The target here is a DUF1540 domain-containing protein from Bacteria, and the binder is a small designed protein of 67 residues. Every structure and every outcome below is calculated, not measured, so only laboratory work could show whether any of these designs really binds.

Target sequence: MNDMPPVIRCDATTCFFNRNNNCHAPAINVGGPHPECDTFTTESRHIGRREGSMVGACHVRDCRWNKDLLCSAQGIHVSPHSNHADCTTFEKV
Starting design: RDFEVLNQSKFHDDDDEYLAIVRYKGEIYRLLFEYKDGETTVKIIDKNLKAEVKLEDGEIDDVEIEQ

Co-folded model of the target and the binder:
């Protein structure tokens, strides 16, 4: 069983993968030190969509939930911030 | 062929790492690629399995995953 946490909600409605505040990318990457969703795009992609998305990996090593690049939260929320989208579940340790 | 690349993305804060999401024989795997000292390595995140990946012109050409 792969315990990738789900992306519970994404309010970045301009993202190609967003549909009804849900992410349909196969998985997302979150970069650091600012917890930015690196999968966000406003351009069309020819990547297969799935019913839900999960966190593939996260570089925000000072986040409470980060365990060796894996997110241990039960799920995450992503919201628009400036000209990109951020994980708002982030908690600095 | 036994694999399909579903997604690959780099991180905005590290040009030397990419994550590829692949379906291999019906299961989803997270492959982390790391370029270091002129070499590219790959590992499967969160599984104790080995992956062998062949790259062609910087793209994934073949994937084999063993238990």
């Amino acid at each position: 069983m792969n315990d990738m946490p789900p992306v519970i909600r994404c309010d970045a409605t301009t993202c190609f993968f967003n549909r009804n505040n849900n992410c349909h990318a196969p998985a997302i990457n979150v970069g650091g030190p600012h917890p930015e969703c690196d999968t966000f795009t406003t351009e069309s992609r020819h990547i297969g969509r799935r019913e839900g998305s999960m966190v593939g990996a996260c570089h925000v090593r000072d986040c409470r939930w980060n365990k060796d690049l894996l997110c241990s939260a039960q799920g995450i929320h992503v919201s628009p911030h400036s000209n990109h989208a951020d994980c708002t579940t982030f908690e600095k340790v | 062929r036994d694999f399909e690349v579903l997604n690959q993305s780099k991180f905005h804060d590290d040009d030397d790492e990419y994550l590829a999401i692949v379906r291999y024989k019906g299961e989803i795997y997270r492959l982390l690629f790391e370029y270091k000292d002129g070499e590219t390595t790959v590992k499967i995140i969160d599984k104790n399995l080995k992956a062998e990946v062949k790259l062609e012109d910087g793209e994934i050409d073949d994937v084999e995953i063993e238990q």

The starting binder sits against a set of target loops. Its Leu6 and Asn7, on the first strand, lie against target Pro26, and Asn7 also reaches target Ile47 and hydrogen-bonds to the backbone of target Ala27. In the loop that follows, Phe11 covers target Asn29, Val30 and His59, while His12 and Asp13 meet the glycine pair Gly31 and Gly32 near target Asp38. On the neighboring strands, Leu19 touches target Asn29, Gly56 and Ala57, Ile21 touches target Ala27, and Ile28 and Arg30 cover target Met4. Arg30 also hydrogen-bonds to the backbone of target Gly56.

Each step below changes the parent sequence, meaning the best design so far. The old contacts come first, so you can guess the outcome before reading on.

## Step 1: F11R/R30F/I45L/D46N

Two of these mutations swap character: loop Phe11, against target Asn29, Val30 and His59, becomes arginine, while strand residue Arg30, against target Met4, Gly56 and Leu70, becomes phenylalanine. Ile45 and Asp46, loop residues that both touch target Leu70, become leucine and asparagine.

Predicted binding is reduced, and the parent sequence stays. The model does not settle on a placement for the new side chains. One likely factor is that phenylalanine cannot replace Arg30's hydrogen bond to the backbone of target Gly56, though four changes came together.

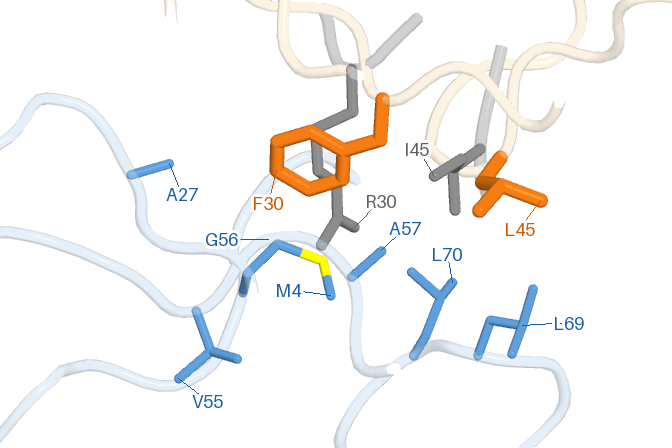
R30F and I45L, with the old side chains in gray, the new ones in orange and target residues including Met4, Gly56 and Leu70 in blue. Dashes in these pictures mark polar contacts in a single prediction; the text counts only contacts that most of the models share.

## Step 2: R30E/I28L

Both mutations fall on the third strand, beside target Met4. Ile28 becomes leucine, a similar greasy residue, and Arg30, with its added contacts to target Gly56 and Leu70, becomes glutamate.

This variant ranks far lower in silico, so the parent sequence is kept. Its modelled pose is uncertain, and no new contacts can be read from it. Glutamate is shorter than arginine and carries the opposite charge, which probably costs the Arg30 interactions; I28L may contribute too.

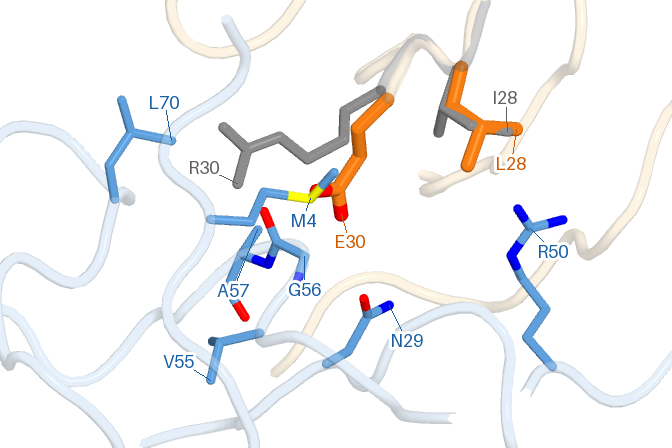
R30E and I28L laid onto the parent's pose, with target Met4, Gly56 and Leu70 among the residues drawn.

## Step 3: H12Q/D46L

Loop residue His12 rests on target Gly31, Gly32, Glu36 and Asp38, with hydrogen bonds to Asp38 and to the backbone of Gly32. It becomes glutamine. Asp46, beside target Leu70, becomes leucine.

The pair is expected to reduce affinity, and neither mutation is carried forward. Where the new residues sit is unclear. Glutamine is polar but lacks histidine's aromatic ring, which may weaken the fit here. Leucine beside a leucine looks reasonable on paper, so the contacts do not fully explain the result.

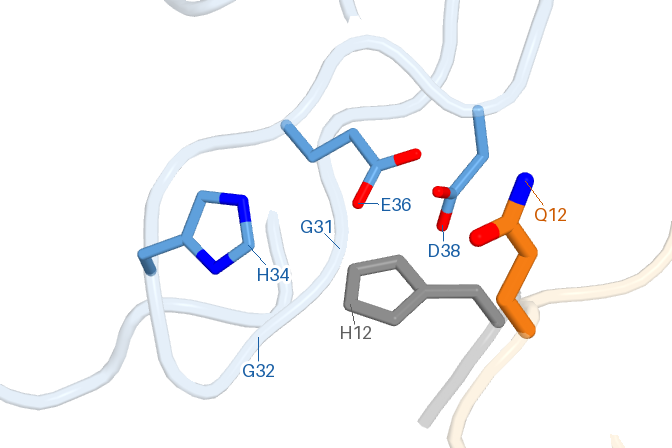
H12Q, with target Gly31, Gly32, Glu36 and Asp38 among the residues drawn.

## Step 4: D13P/K47S

Asp13 is a mixed case. It touches target Gly31, Gly32 and His59, hydrogen-bonding to His59 and to the backbone of Gly32, yet its negative charge lies close to that of target Asp38. Here it becomes proline. Lys47, a loop residue that only grazes target Asn2, becomes serine.

Computed binding goes down, and the parent sequence is unchanged. The new pose is not reliable enough to describe. Proline removes the unfavorable charge, but its side chain cannot hydrogen-bond, so the loss of Asp13's polar contacts is a plausible cause.

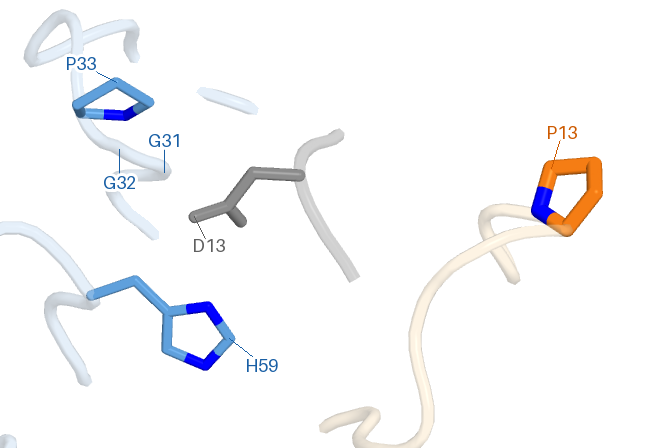
D13P laid onto the parent's pose, with target Gly31, Gly32 and His59 among the residues drawn.

## Step 5: N7W/S9F/E17R/L19S

Asn7 on the first strand becomes tryptophan, and loop Ser9, whose backbone hydrogen-bonds to target Asn29, becomes phenylalanine. On the second strand, Glu17, hydrogen-bonded to target His59, becomes arginine, and Leu19, against target Asn29, Gly56 and Ala57, becomes serine.

The set underperforms the parent by a wide margin in silico and is dropped. The model cannot place the altered residues with confidence. Two large aromatic rings may be too bulky for this surface, but the other two mutations could matter just as much.

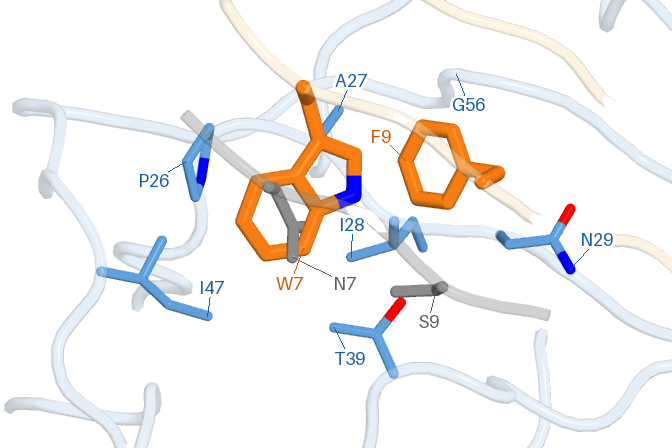
N7W and S9F, with target Pro26, Ala27, Asn29 and Ile47 among the residues drawn.

## Step 6: N7A/Y18M/L19T

Asn7, with its contacts to target Pro26 and Ile47 and the backbone of Ala27, shrinks to alanine. Tyr18, which has no steady target contact, becomes methionine. Leu19, beside target Asn29, Gly56 and Ala57, becomes threonine.

Predicted binding is essentially unchanged, and the parent sequence remains as it was. This time the pose can be read, and it has shifted. Ala7 sits against target Ala27 and Ile28, and Thr19 hydrogen-bonds to target Asn29 and His59. Ser9 gains a hydrogen bond to His59, but Phe11 loses all its contacts with Asn29, Val30 and His59. The gains and losses may roughly cancel.

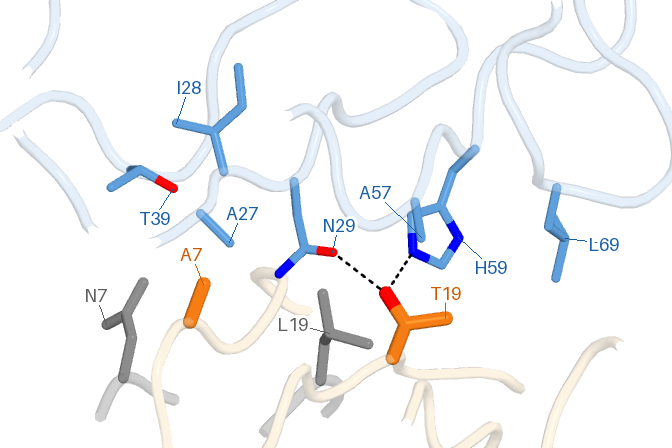
L19T and N7A, with target Ala27, Asn29, Ala57 and His59 among the residues drawn.

## Step 7: D13Q/R30A/D46E

Asp13, by target Gly31, Gly32 and His59, becomes glutamine, which is polar but uncharged. Arg30, by target Met4, Gly56 and Leu70, is cut back to alanine. Asp46, on target Leu70, becomes the slightly longer glutamate.

The variant ranks lower than the parent sequence, which is retained. No dependable contacts emerge for the new residues. Alanine has neither the length nor the charge of arginine, so the loss at position 30 is a reasonable suspect, though not an isolated one.

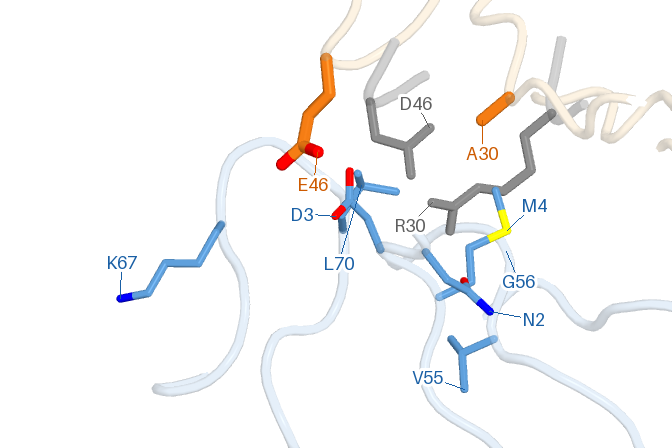
R30A and D46E, with target Asp3, Met4, Gly56 and Leu70 among the residues drawn.

## Step 8: K10F/F11L/D14S

Three neighboring loop residues change. Lys10 grazes target Asn29 and Asp38 and becomes phenylalanine. Phe11, covering target Asn29, Val30 and His59, becomes leucine. Asp14, at the edge of target His59, becomes serine.

In silico, the parent outperforms this version and stays in place. The predicted position of the changed loop is uncertain. K10F removes a positive charge near the negative charge of target Asp38, which may hurt, and F11L gives up an aromatic ring.

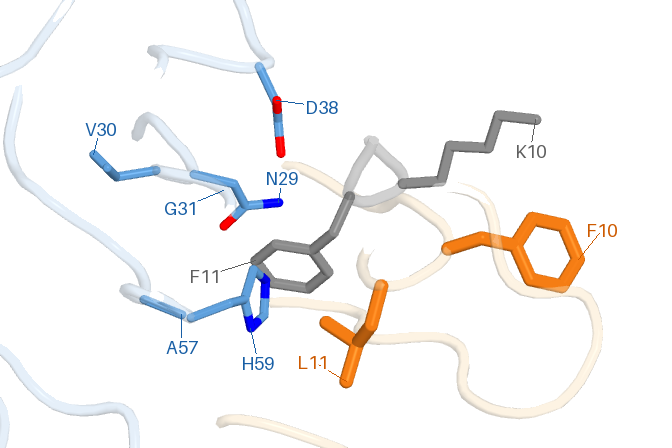
F11L and K10F, with target Asn29, Val30, Asp38 and His59 among the residues drawn.

## Step 9: N7Y/S9E/F11N

Asn7, against target Pro26 and Ile47, becomes tyrosine. Ser9, bonded through its backbone to target Asn29, becomes glutamate. Phe11, on target Asn29, Val30 and His59, becomes asparagine.

Affinity is expected to fall sharply, so all three are discarded. The model offers no trustworthy view of the new contacts. S9E brings a negative charge into a loop near target Asp38, a possible source of repulsion, while F11N removes a greasy surface.

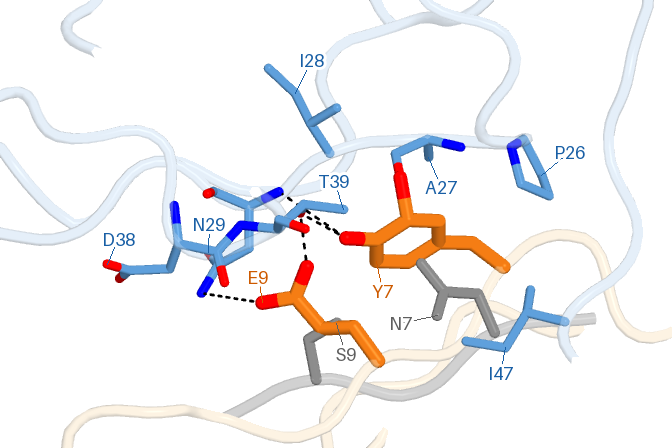
N7Y and S9E, with target Pro26, Ala27, Asn29 and Asp38 among the residues drawn.

## Step 10: L6A/L19H

Leu6 on the first strand lies against target Pro26 and is trimmed to alanine. Leu19 on the second strand, against target Asn29, Gly56 and Ala57, becomes histidine.

Computed binding drops by a large amount, and the parent sequence carries on. The new side chains have no settled position. Both mutations reduce greasy surface, which probably matters most at Leu6, since alanine offers much less to cover a proline. The two effects cannot be separated.

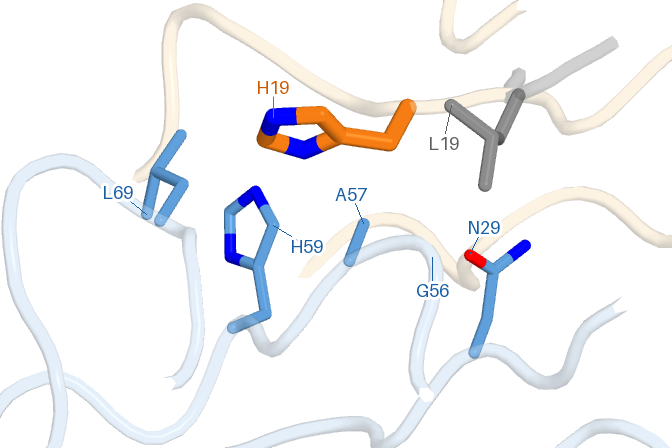
L19H, with target Asn29, Gly56, Ala57 and His59 among the residues drawn.

## Step 11: H12R/E17G/L19Q

His12, set among target Gly31, Gly32, Glu36 and Asp38, becomes arginine, a positive charge near two negative ones. Glu17, hydrogen-bonded to target His59, becomes glycine, and Leu19, on target Asn29, Gly56 and Ala57, becomes glutamine.

The combination ranks lower, and nothing is carried forward. Its contacts remain unresolved. Arginine's charge looks suitable for this corner, so the cause may lie elsewhere: glycine has no side chain with which to replace Glu17's bond to His59.

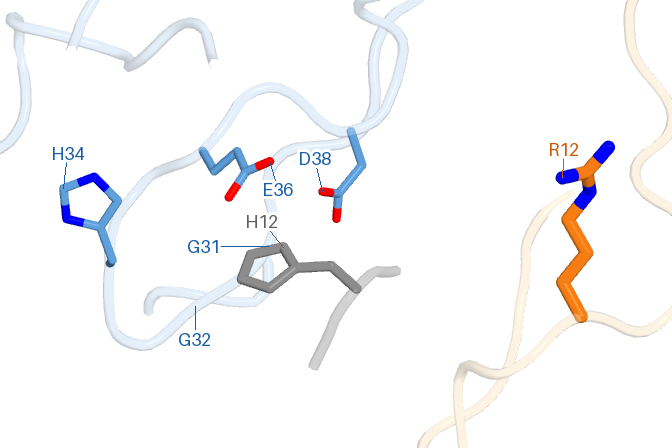
H12R laid onto the parent's pose, with target Gly31, Gly32, Glu36 and Asp38 among the residues drawn.

## Step 12: N7A/D15R/L19T/D46K

N7A and L19T return, against the same parent contacts as in step 6. They are joined by D15R, at a loop residue with no steady target contact, and D46K, beside target Leu70.

Predicted binding is improved, and all four mutations enter the parent sequence. Arg15 forms a salt bridge with target Asp38 and hydrogen-bonds to the backbone of Gly32. Thr19 bonds to target Asn29 and His59, and Lys46 keeps the contact with Leu70. As the pose shifts, Glu17 gains a salt bridge with target Arg61, while Phe11 again loses its contacts. Because N7A and L19T made no difference alongside Y18M, the new opposite-charge pairing at Arg15 is a likely contributor, though D46K is not ruled out.

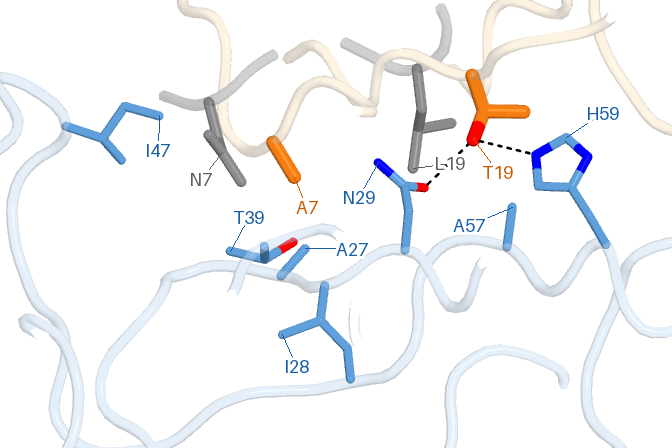
L19T and N7A, with target Ala27, Asn29, Ala57 and His59 among the residues drawn.

## Step 13: K10E/R30E

In the new parent, the backbone of Lys10 hydrogen-bonds to target Asp38, and its side chain bonds to the backbone of target Phe40. Arg30 now forms a salt bridge with target Asp3, still bonds to the backbone of Gly56, and touches Met4 and Leu70. Both become glutamate.

The change is predicted to be strongly unfavorable, and the parent sequence stands. The resulting pose is too uncertain to interpret. Each mutation puts a negative charge where a positive one faced a target aspartate, so repulsion is a likely reason.

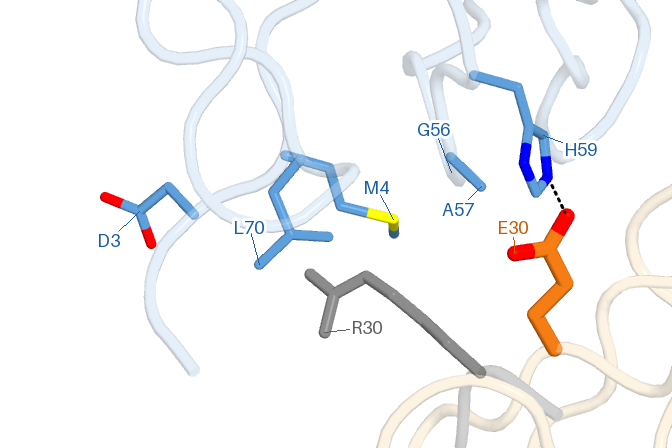
R30E, with target Asp3, Met4, Gly56 and Leu70 among the residues drawn.

## Step 14: E4R/I28R

Glu4 on the first strand forms a salt bridge with target Arg50, and Ile28 on the third lies against target Met4. Both become arginine.

Predicted binding is reduced, and both mutations are left behind. Here the contacts are visible: Arg4 only skims target His46 and Ile47, and Arg28 makes marginal contact with target Met4, Pro26 and Met54. Arg15 also loses its touch on Gly31. E4R trades an attraction to Arg50 for like charge, and I28R puts a charge beside greasy residues; either may contribute.

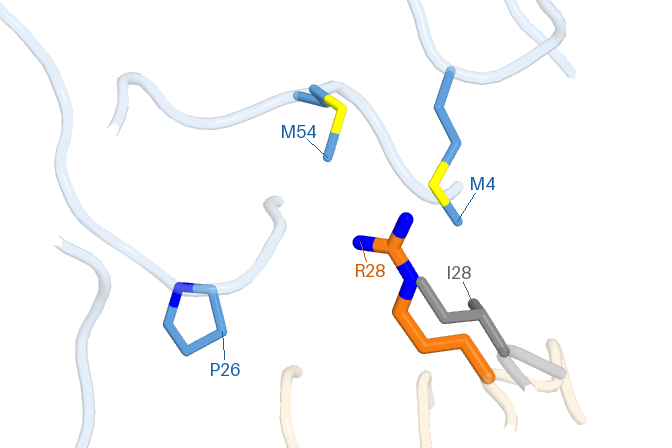
I28R, with target Met4, Pro26 and Met54 drawn.

## Step 15: L6M/A7L/I28A

These are all greasy-for-greasy changes. Leu6, on target Pro26, becomes methionine; Ala7, on target Ala27, grows to leucine; and Ile28, on target Met4, shrinks to alanine.

The variant falls far below the parent in silico, and the parent is kept. The model reaches no firm pose. Since polarity barely changes, size is the likelier issue: leucine may crowd position 7, and alanine may leave Met4 poorly covered.

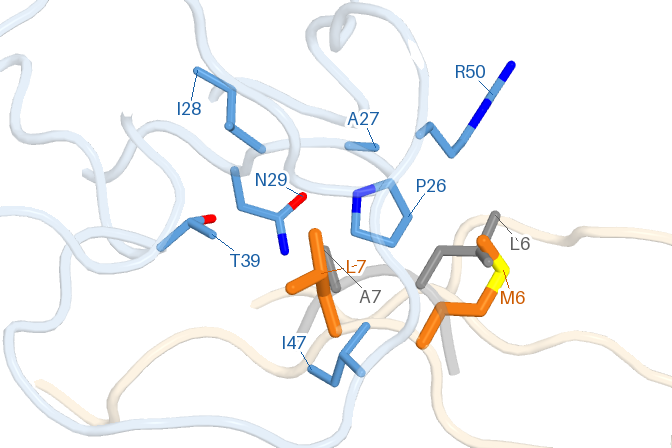
A7L and L6M, with target Pro26, Ala27, Ile28 and Asn29 among the residues drawn.

## Step 16: S9N/I21T

Loop Ser9 now rests against target Asp38 and becomes asparagine. Ile21 on the second strand, against target Ala27 and Gly56, becomes threonine.

Computed binding goes up by a large margin, and both mutations join the parent sequence. Asn9 hydrogen-bonds to target Asn29, Asp38 and the backbone of Val30, and also touches His59. Thr21 hydrogen-bonds to Asn29 and stays against Gly56. Some bonds are lost, including those from the side chain of Lys10 to the Phe40 backbone and from His12 to Asp38. Small polar side chains seem to suit the polar surface around Asn29, but the two contributions are not separated.

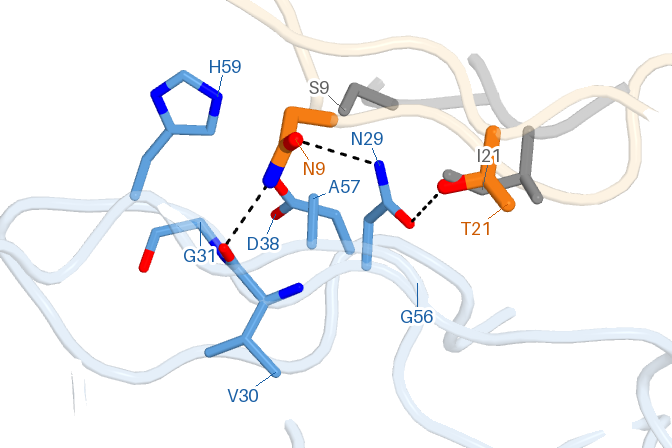
S9N and I21T, with target Asn29, Val30, Asp38 and Gly56 among the residues drawn.

## Step 17: A7L/R30K

Ala7 now lies against target Ala27, Ile28 and Asn29, and becomes leucine. Arg30, paired with target Asp3 and in contact with Met4, Gly56 and Leu70, becomes lysine, which keeps the positive charge.

Affinity is expected to be greatly reduced, so the parent sequence does not change. The new residues cannot be placed confidently. Lysine has fewer hydrogen-bonding groups than arginine, and leucine is bulkier than alanine; either could be responsible.

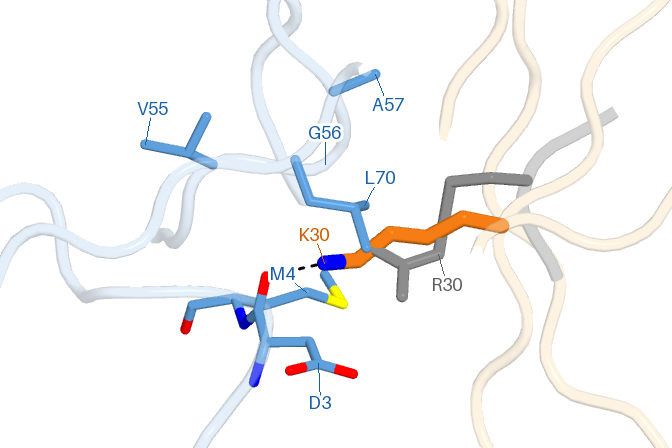
R30K, with target Asp3, Met4, Gly56 and Leu70 among the residues drawn.

## Step 18: H12K/T40I/D57N

None of the three old residues has a steady target contact in the current parent. Loop His12 becomes lysine, Thr40 on the fourth strand becomes isoleucine, and loop Asp57 becomes asparagine.

The trio ranks higher than the parent sequence and is adopted. Lys12 forms a salt bridge with target Glu36, while Ile40 and Asn57 still touch nothing steadily. Asn9 loses its contact with target His59. The new charge pair is the only visible gain, so it is the likeliest reason, but the contacts cannot say what T40I and D57N add.

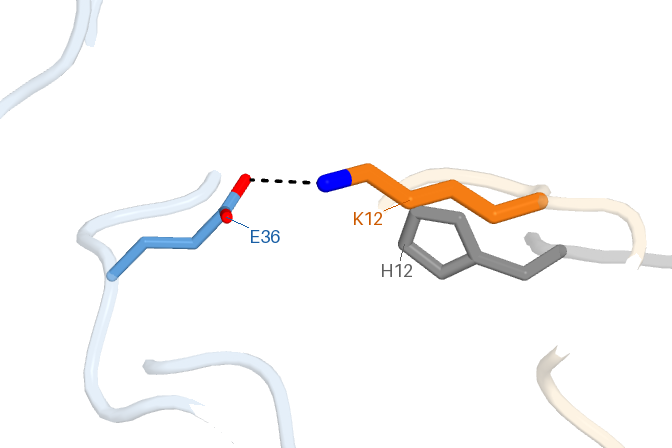
H12K, with target Glu36 drawn.

## The best design

The parent sequence after step 18 is the best of the series, and its predicted binding is far better than the starting design's.

Final design: RDFEVLAQNKFKDDRDEYTATVRYKGEIYRLLFEYKDGEITVKIIKKNLKAEVKLENGEIDDVEIEQ

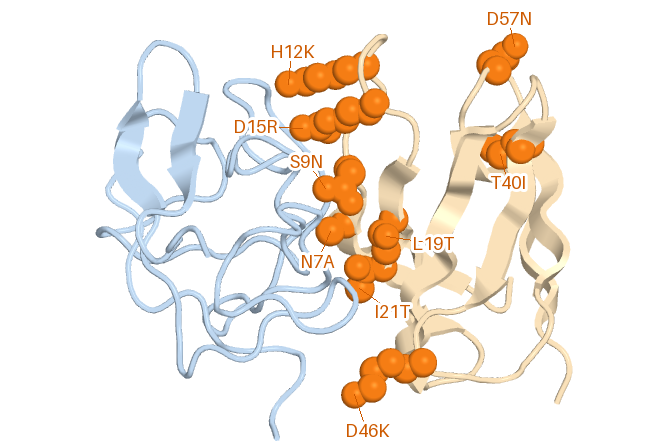
The whole final complex, with the target in pale blue, the binder in pale orange and the side chains that differ from the start as orange spheres.

## What this target wants from a binder

The predictions favor greasy residues at the edges of the site. Leu6 covers target Pro26 and Ile28 covers Met4, and every set that altered either one ranked lower. Ile45 and Lys46 lie against target Leu70. Position 46 tolerates lysine, but its own effect was never isolated.

Around target Asn29 and His59, the predictions favor compact residues, mostly polar: Ala7, Asn9, Thr19 and Thr21. Tryptophan, tyrosine and leucine at position 7 appeared only in sets that ranked far lower, always with other changes. At position 19, threonine appeared in one neutral set and one improved set, while serine, histidine and glutamine came only with losses.

Charge should answer charge. Arg15 pairs with target Asp38, Lys12 with Glu36, Glu17 with Arg61 and Arg30 with Asp3. Arg30 looks especially demanding: phenylalanine, glutamate, alanine and even lysine all came with lower rankings, though never alone. Position 12 is less clear, since arginine sat in a losing set and lysine in a winning one. Acidic residues facing target Asp38 or Asp3 are best avoided, with one caution: replacing Asp13, close to Asp38 in the starting design, did not help in either set that tried it.

Finally, a contact in the starting pose is not always essential. Replacing Phe11 never helped, yet the improved designs do without its original contacts.